Designing a minibinder for bacterial secondary thiamine-phosphate synthase enzyme

The site on this bacterial secondary thiamine-phosphate synthase enzyme posed a mixed chemical problem: strand backbones with hydrogen bonds to satisfy lay among nonpolar side chains, charged groups and loops. All structures here were modelled by computer, and all outcomes were predictions of binding, not measurements.

Target sequence: MHVFIKHTSASLTINENADPSVRTDFESHFNHMVPEDQLYYTHTMEGSDDMPSHLKSSILGSSISIPITDGQLNLGTWQGIYLCEHRNRGGGRSVIVTIHGDDCRN

Starting binder sequence: GERWYELDLAALNRVPNLEHRLGRALRAEGRDVVLHAWSPVYGRLGDPPVHEFLTRITLRRRADGAVLRQYEFRWSTAGRPFPAFEEVLAALR

Predicted structure:
Amino acid sequence: MHVFIKHTSASLTINENADPSVRTDFESHFNHMVPEDQLYYTHTMEGSDDMPSHLKSSILGSSISIPITDGQLNLGTWQGIYLCEHRNRGGGRSVIVTIHGDDCRN
Amino acid sequence: GERWYELDLAALNRVPNLEHRLGRALRAEGRDVVLHAWSPVYGRLGDPPVHEFLTRITLRRRADGAVLRQYEFRWSTAGRPFPAFEEVLAALR
Repeated sequence: MHVFIKHTSASLTINENADPSVRTDFESHFNHMVPEDQLYYTHTMEGSDDMPSHLKSSILGSSISIPITDGQLNLGTWQGIYLCEHRNRGGGRSVIVTIHGDDCRN
Repeated sequence: GERWYELDLAALNRVPNLEHRLGRALRAEGRDVVLHAWSPVYGRLGDPPVHEFLTRITLRRRADGAVLRQYEFRWSTAGRPFPAFEEVLAALR
């Protein structure tokens, strides 16, 4: 299964889905790692969170691939699929899920 | 800000599960076909997030790739239900 996010200011990743503190710490760390309003940002007309969102999006990536075994996503026990919203007001996000077909053979 | 939303794995499994079951049923009927499942566009809105899908199942002849059947349906985690297996299978026969 291939998953692709059709945006430049949001990302997809696979990470732990058991303890919500892992997400909280990633969320906080990414805001610290890519702060708003840096003097070297020249792209400033779309709000203070826009240039950071493009940087975070490029760091995390726009697609993931997950193996399918017997009609099921073959993820590890603790693996979740995350949409990472980098904007304060990103609105709805478009994601494409593609599953390549299997041969219907004997 | 920064906020991470977990995608609904049970919802995401519905499409590969459906494709697998369809493949077995069509193979049992002796058809030499390929299935392709594609959810080309959907939006997510609100809090909590709702996953909305437009799913397209395409049945192709394996020999030449010709499209024999296509069935398209909308479904969501909080609205339109995922279709019954027999409904989709009948549409692809």

The 93-residue binder met the target with its first two strands and the helix between them. Each mutant was made from the best design so far and compared with it. Residues belong to the binder unless labelled as the target's.

The first mutant combined N17F, R31M and H36Y. N17 had a backbone hydrogen bond with target G71, R31 had no lasting contact, and H36 lay against target H100. It was a poorer predicted binder. F17 and Y36 preserved those contacts, but elsewhere E2 lost target F30 and W4 lost target E27. The local contacts did not explain the decline.

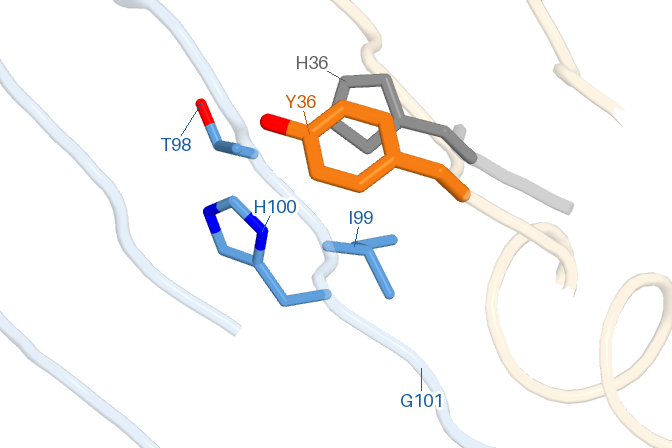
H36Y beside target H100, with the old side chain gray, the new one orange and target residues blue. In every panel, a dashed line is a polar contact in that particular model; a bond that most other predictions lack is treated as absent in the text.

E6L and L7G altered neighbours: E6 hydrogen-bonded to target N17 and touched target Y82, while L7 rested on target I81. The pair made a far poorer predicted binder. L6 touched target N17, R23 and Y82 without the hydrogen bond, and G7 retained only the backbone pairing with target I81. Either loss, or glycine's flexibility, could have been responsible.

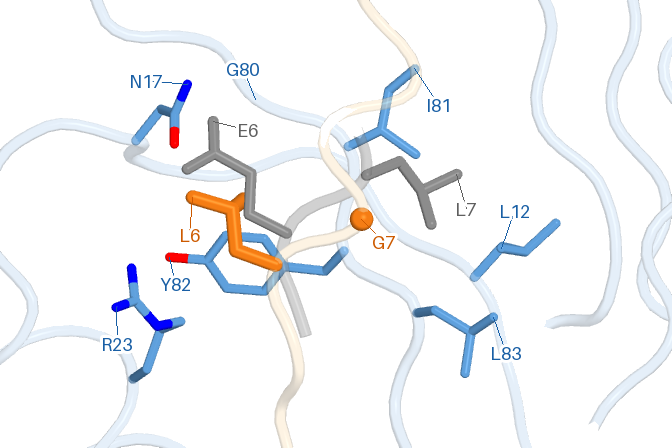
E6L and L7G near target N17, R23, I81 and Y82.

G43V added a branched side chain to the second strand, where glycine had grazed target R93. The result was a poorer predicted binder. V43 met target L83 and paired with the backbone of target R93, but L9 lost target L75 and N13 lost target L73. The local gain seemed to come at the helix's expense.

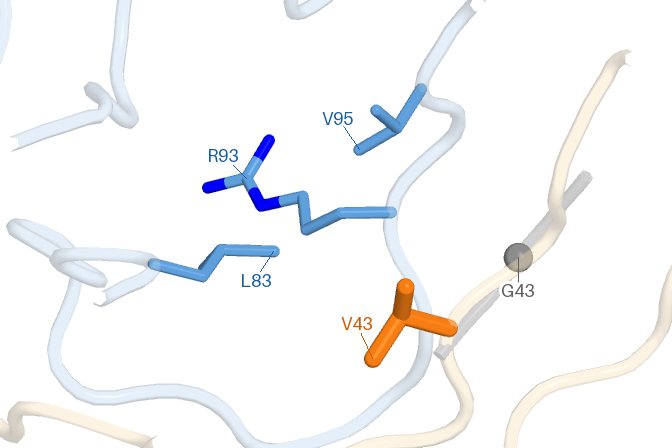
G43V near target L83, R93 and V95, with the old binder laid onto the new pose.

L9V and N13V changed the helix, where L9 contacted target L75 and I81 and N13 hydrogen-bonded to the backbone of target L73. This mutant was a far poorer predicted binder. V9 touched target M1 instead, V13 met target G71 and L73 without the hydrogen bond, and V15 and P16 shed contacts. Valine's short reach and weak preference for helices may both have mattered.

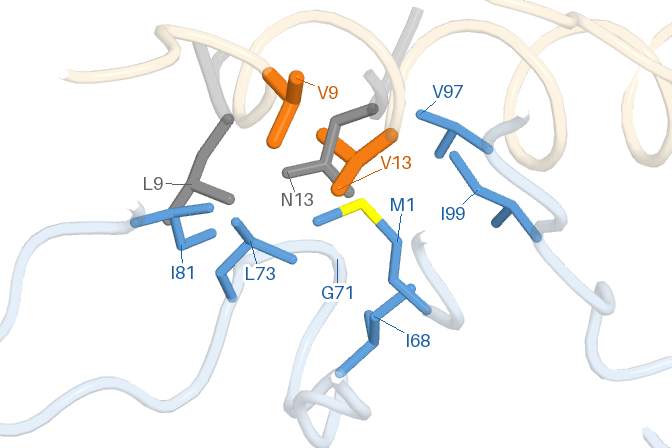
L9V and N13V near target M1, L73 and I81, with the old binder laid onto the new pose.

W4E replaced a tryptophan nestled among target T13, N15, R23, F26, E27, Y82 and C84. It gave a far poorer predicted binder. E4 reached only target R23 and Y82. A small, charged side chain probably could not fill the space occupied by the broad indole ring, and would be costly to shield from water.

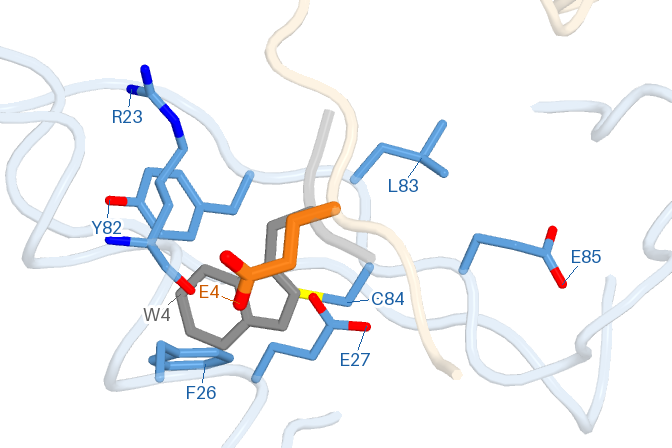
W4E among target R23, F26, E27, Y82 and C84.

L12K came with R44L. L12 had leaned on target M1, whereas R44 only brushed target G92 and R93. The mutant was a far poorer predicted binder and could not be placed reliably on the target, leaving its contacts unknown. A charge facing nonpolar target M1 was a plausible cause, although R44L could not be excluded.

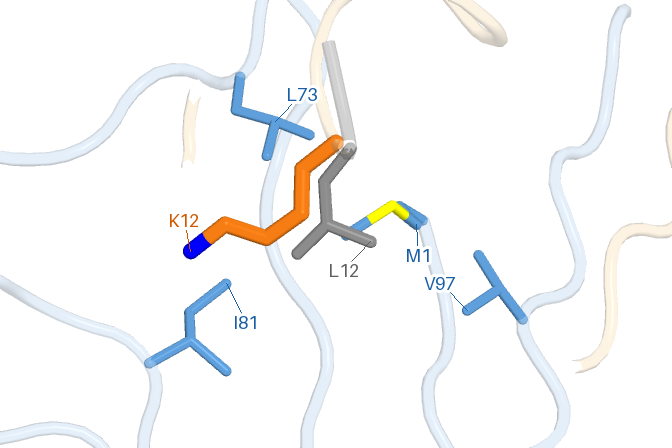
L12K near target M1, L73, I81 and V97.

Y5M exchanged a tyrosine that touched target E85 and paired with the backbone of target L83. Predicted binding was about the same. M5 held the backbone bond and moved its side-chain contact to target L83, apparently an even trade. The substitution was not kept.

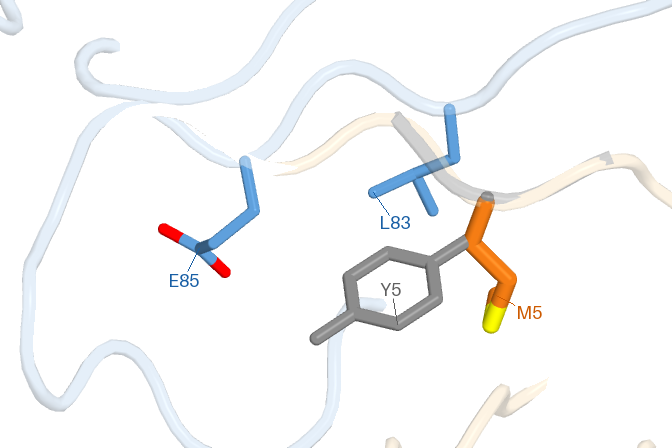
Y5M beside target L83 and E85.

The next mutant carried E2R, Y5F and Y42N. E2 had formed a salt bridge with target K56, hydrogen-bonded to target H86 and touched target E27 and F30. Y5 lay on target E85, and Y42 skimmed target R93 and S94. This was a poorer predicted binder. F5 behaved like tyrosine and N42 made no stable contact. R2 bonded to target N31, E36 and N88 but sat near the positive target K56, and W4 lost target E27. Repulsion was a likely contributor, though it was not tested alone.

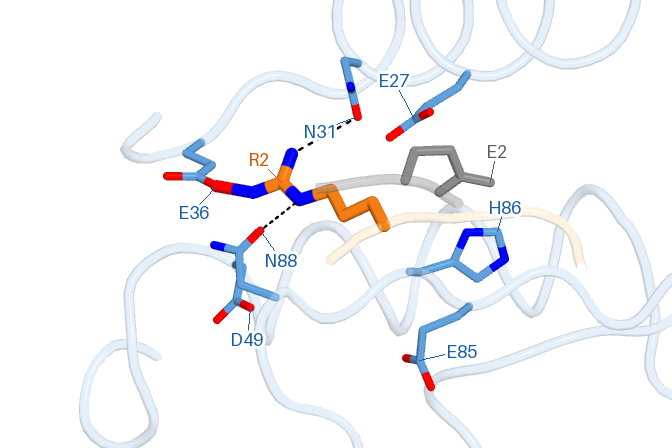
E2R near target N31, E36, H86 and N88.

N13D put an acid in place of the amide that bonded to the backbone of target L73. It produced a poorer predicted binder. D13 still showed a hydrogen bond there, while P16 lost target G71. Since the shapes were similar, the cost may have come from partly burying a charge.

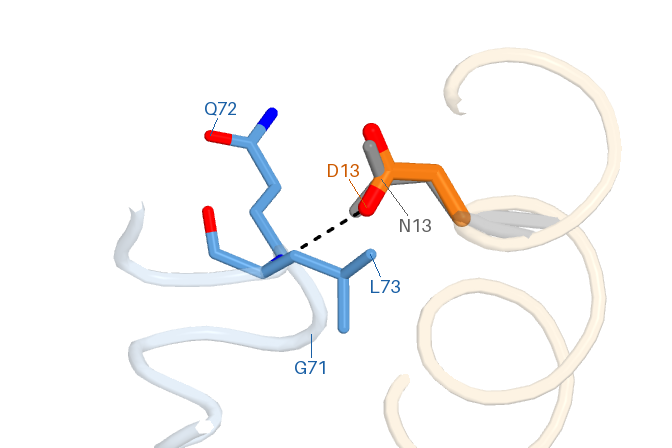
N13D beside target G71, Q72 and L73.

L12M, E19L and R44K were made together. L12 touched target M1, E19 had glancing contact with target I99 through D102, and R44 grazed target G92 and R93. The mutant was a better predicted binder and replaced the start as the best design so far. M12 stayed on target M1, now joined by P16, while L19 settled against target I99 and K44 had no lasting partner. Broader nonpolar contact probably helped, but no substitution could be credited individually.

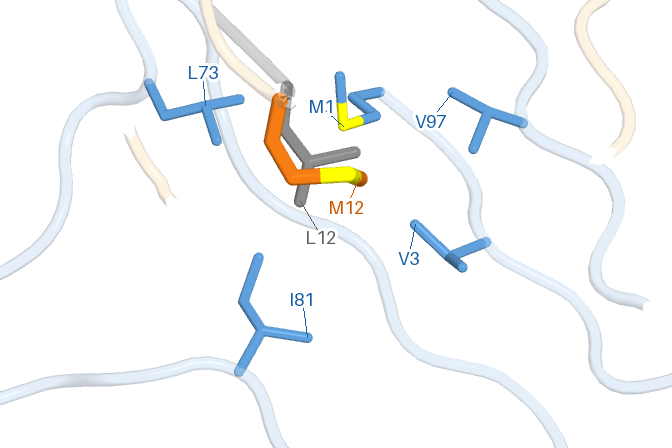
L12M near target M1, V3 and V97.

G1Q and R27N followed. The G1 backbone had bonded to target K56 and N88, and R27 to the backbone of target R105. This mutant was a comparable predicted binder and was set aside. Q1 retained the bond to target N88, N27 touched target C104, and E2 gained a backbone bond to target N31, suggesting that these peripheral contacts were exchangeable.

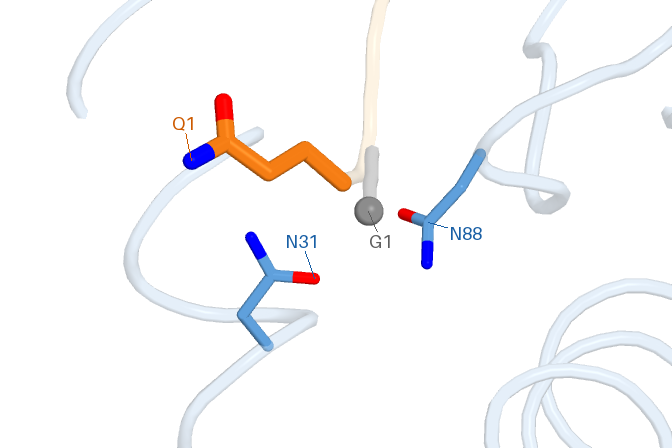
G1Q near target N31 and N88.

E6L was then paired with H20K. In this background E6 lay against target Y82, and H20 against target D70 and G71. A far poorer predicted binder resulted. L6 touched target G80 and Y82 and K20 gained a salt bridge to target D70, but W4 lost target E27 and P16 lost target M1. Both mutants containing E6L had fallen steeply, which cast suspicion on leucine there without isolating it.

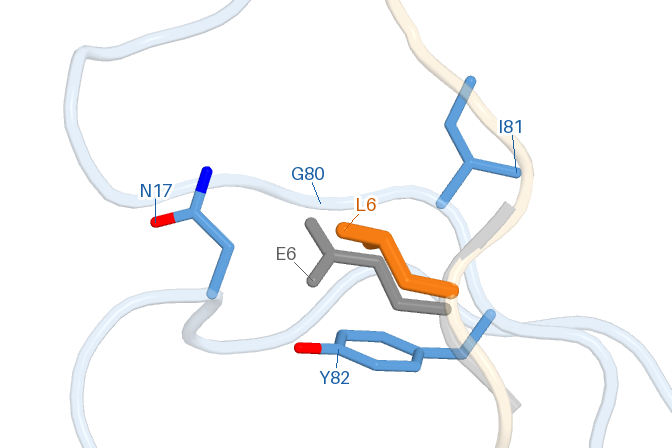
E6L near target N17, G80 and Y82.

H36D replaced the second-strand histidine resting on target H100. It yielded a better predicted binder and was carried forward. D36 hydrogen-bonded to the backbone of target G101, while R27 gained a salt bridge and L35 a backbone bond with target D102. The short carboxylate, a good hydrogen-bond acceptor, probably suited this target loop better than a ring did.

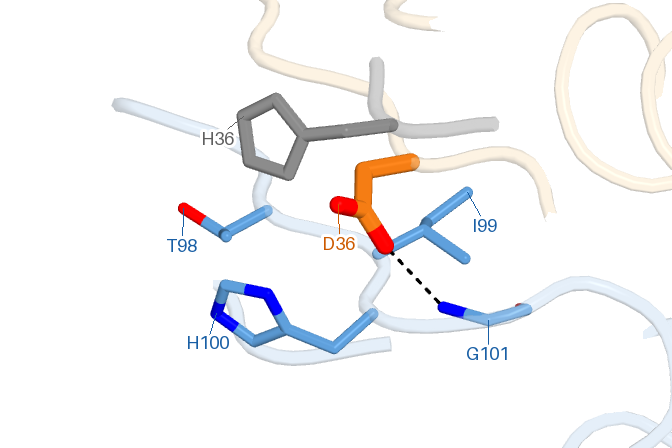
H36D beside target H100 and G101.

A37L and G43V changed residues whose backbones paired with target I99 and R93, respectively. The mutant was a better predicted binder, and both substitutions were kept. Both pairings survived, V43 reached target L83, P16 gained target L73 and L45 gained target G90, although L35 lost target D102. G43V alone had lowered predicted binding in the starting design, so its effect apparently depended on L37 or the substitutions already adopted. This time L9 and N13 held their contacts.

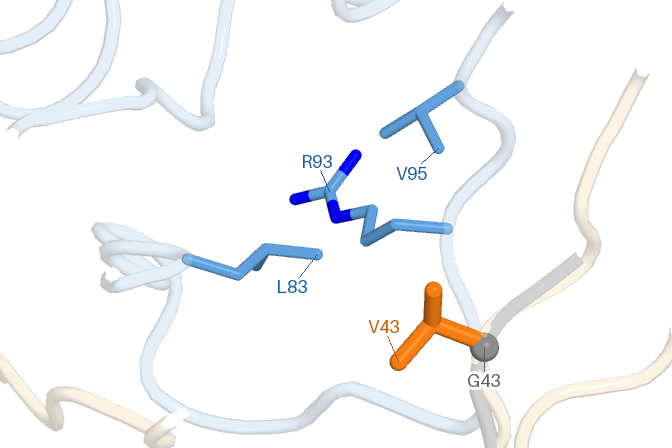
G43V near target L83, R93 and V95.

Another mutant combined G1N, Y5F and W38L. G1 bonded through its backbone to target K56 and N88, Y5 touched target E85, and W38 skimmed target I96 through T98. Predicted binding hardly changed, and none was kept. N1 touched target N88 without those bonds, F5 matched tyrosine's contacts, and L38 lay on target I96 and T98. These positions seemed tolerant, though gains and losses might have cancelled.

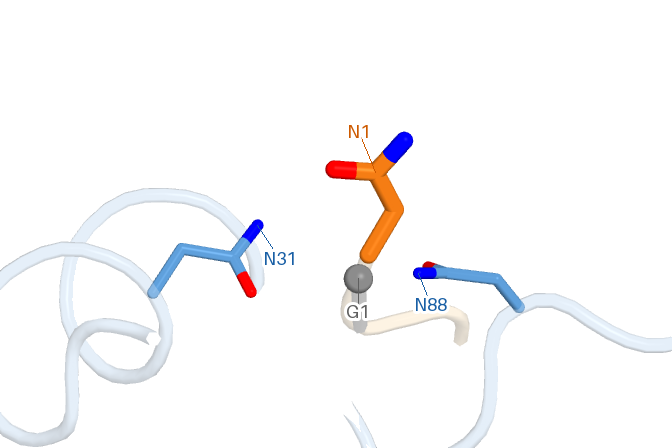
G1N near target N31 and N88.

E2Q removed the charge from the glutamate that bridged to target K56 and bonded to target H86. The mutant was a similar predicted binder and was not adopted. Q2 lost the salt bridge but kept the hydrogen bond and the contacts with target E27 and F30. Shape and hydrogen bonding therefore seemed to matter more than negative charge.

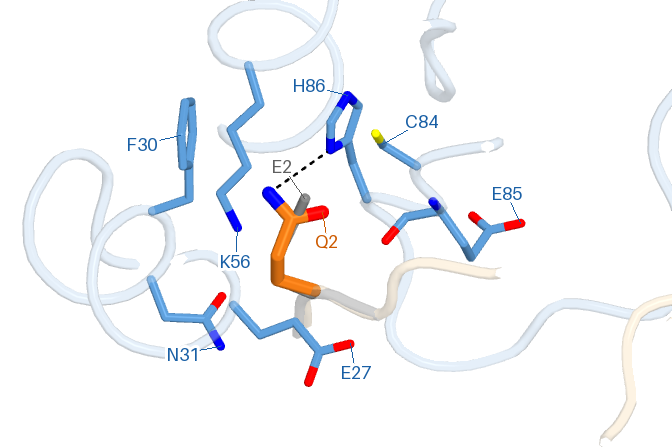
E2Q among target E27, F30, K56 and H86.

The best design overall carried L12M, E19L, H36D, A37L, G43V and R44K. It was a far better predicted binder than the start, with a confidently modelled interface.

Final binder sequence: GERWYELDLAAMNRVPNLLHRLGRALRAEGRDVVLDLWSPVYVKLGDPPVHEFLTRITLRRRADGAVLRQYEFRWSTAGRPFPAFEEVLAALR

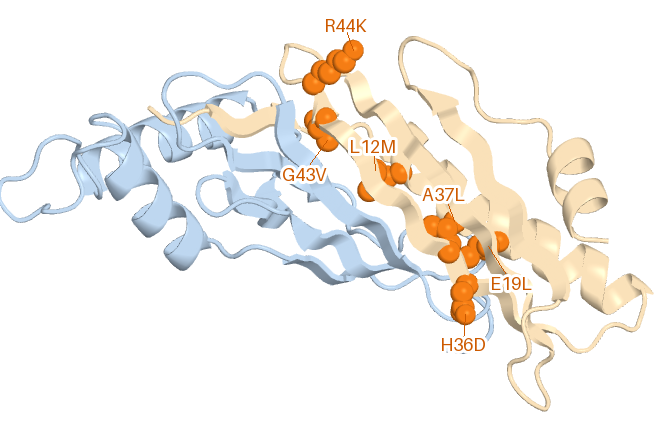
The whole final complex, with the target pale blue, the binder pale orange and side chains that differ from the start as orange spheres.

Overall, the predictions favored a binder that paired backbones along two stretches: positions 3, 5 and 7 with target E85, L83 and I81, and alternate positions from 35 to 45 with target G101 back to G91. In and around the first strand, they favored a large aromatic at 4 and glutamate or glutamine at 2, and probably glutamate at 6 and leucine at 7. The helix did best with nonpolar side chains at 9, 12 and 19, facing target I81, M1 and I99, and a neutral amide at 13 for the backbone of target L73. The second strand benefited from aspartate at 36 and, in that improved background, leucine at 37 together with valine at 43. Positions 1, 5, 27 and 38 appeared permissive.

The clearest things to avoid for predicted binding were an acid at 4 or 13, and valine at 43 without the accompanying changes. Combined mutants also argued, less certainly, against positive charge at 2 or 12, leucine at 6, and shorter side chains at 7 and 9.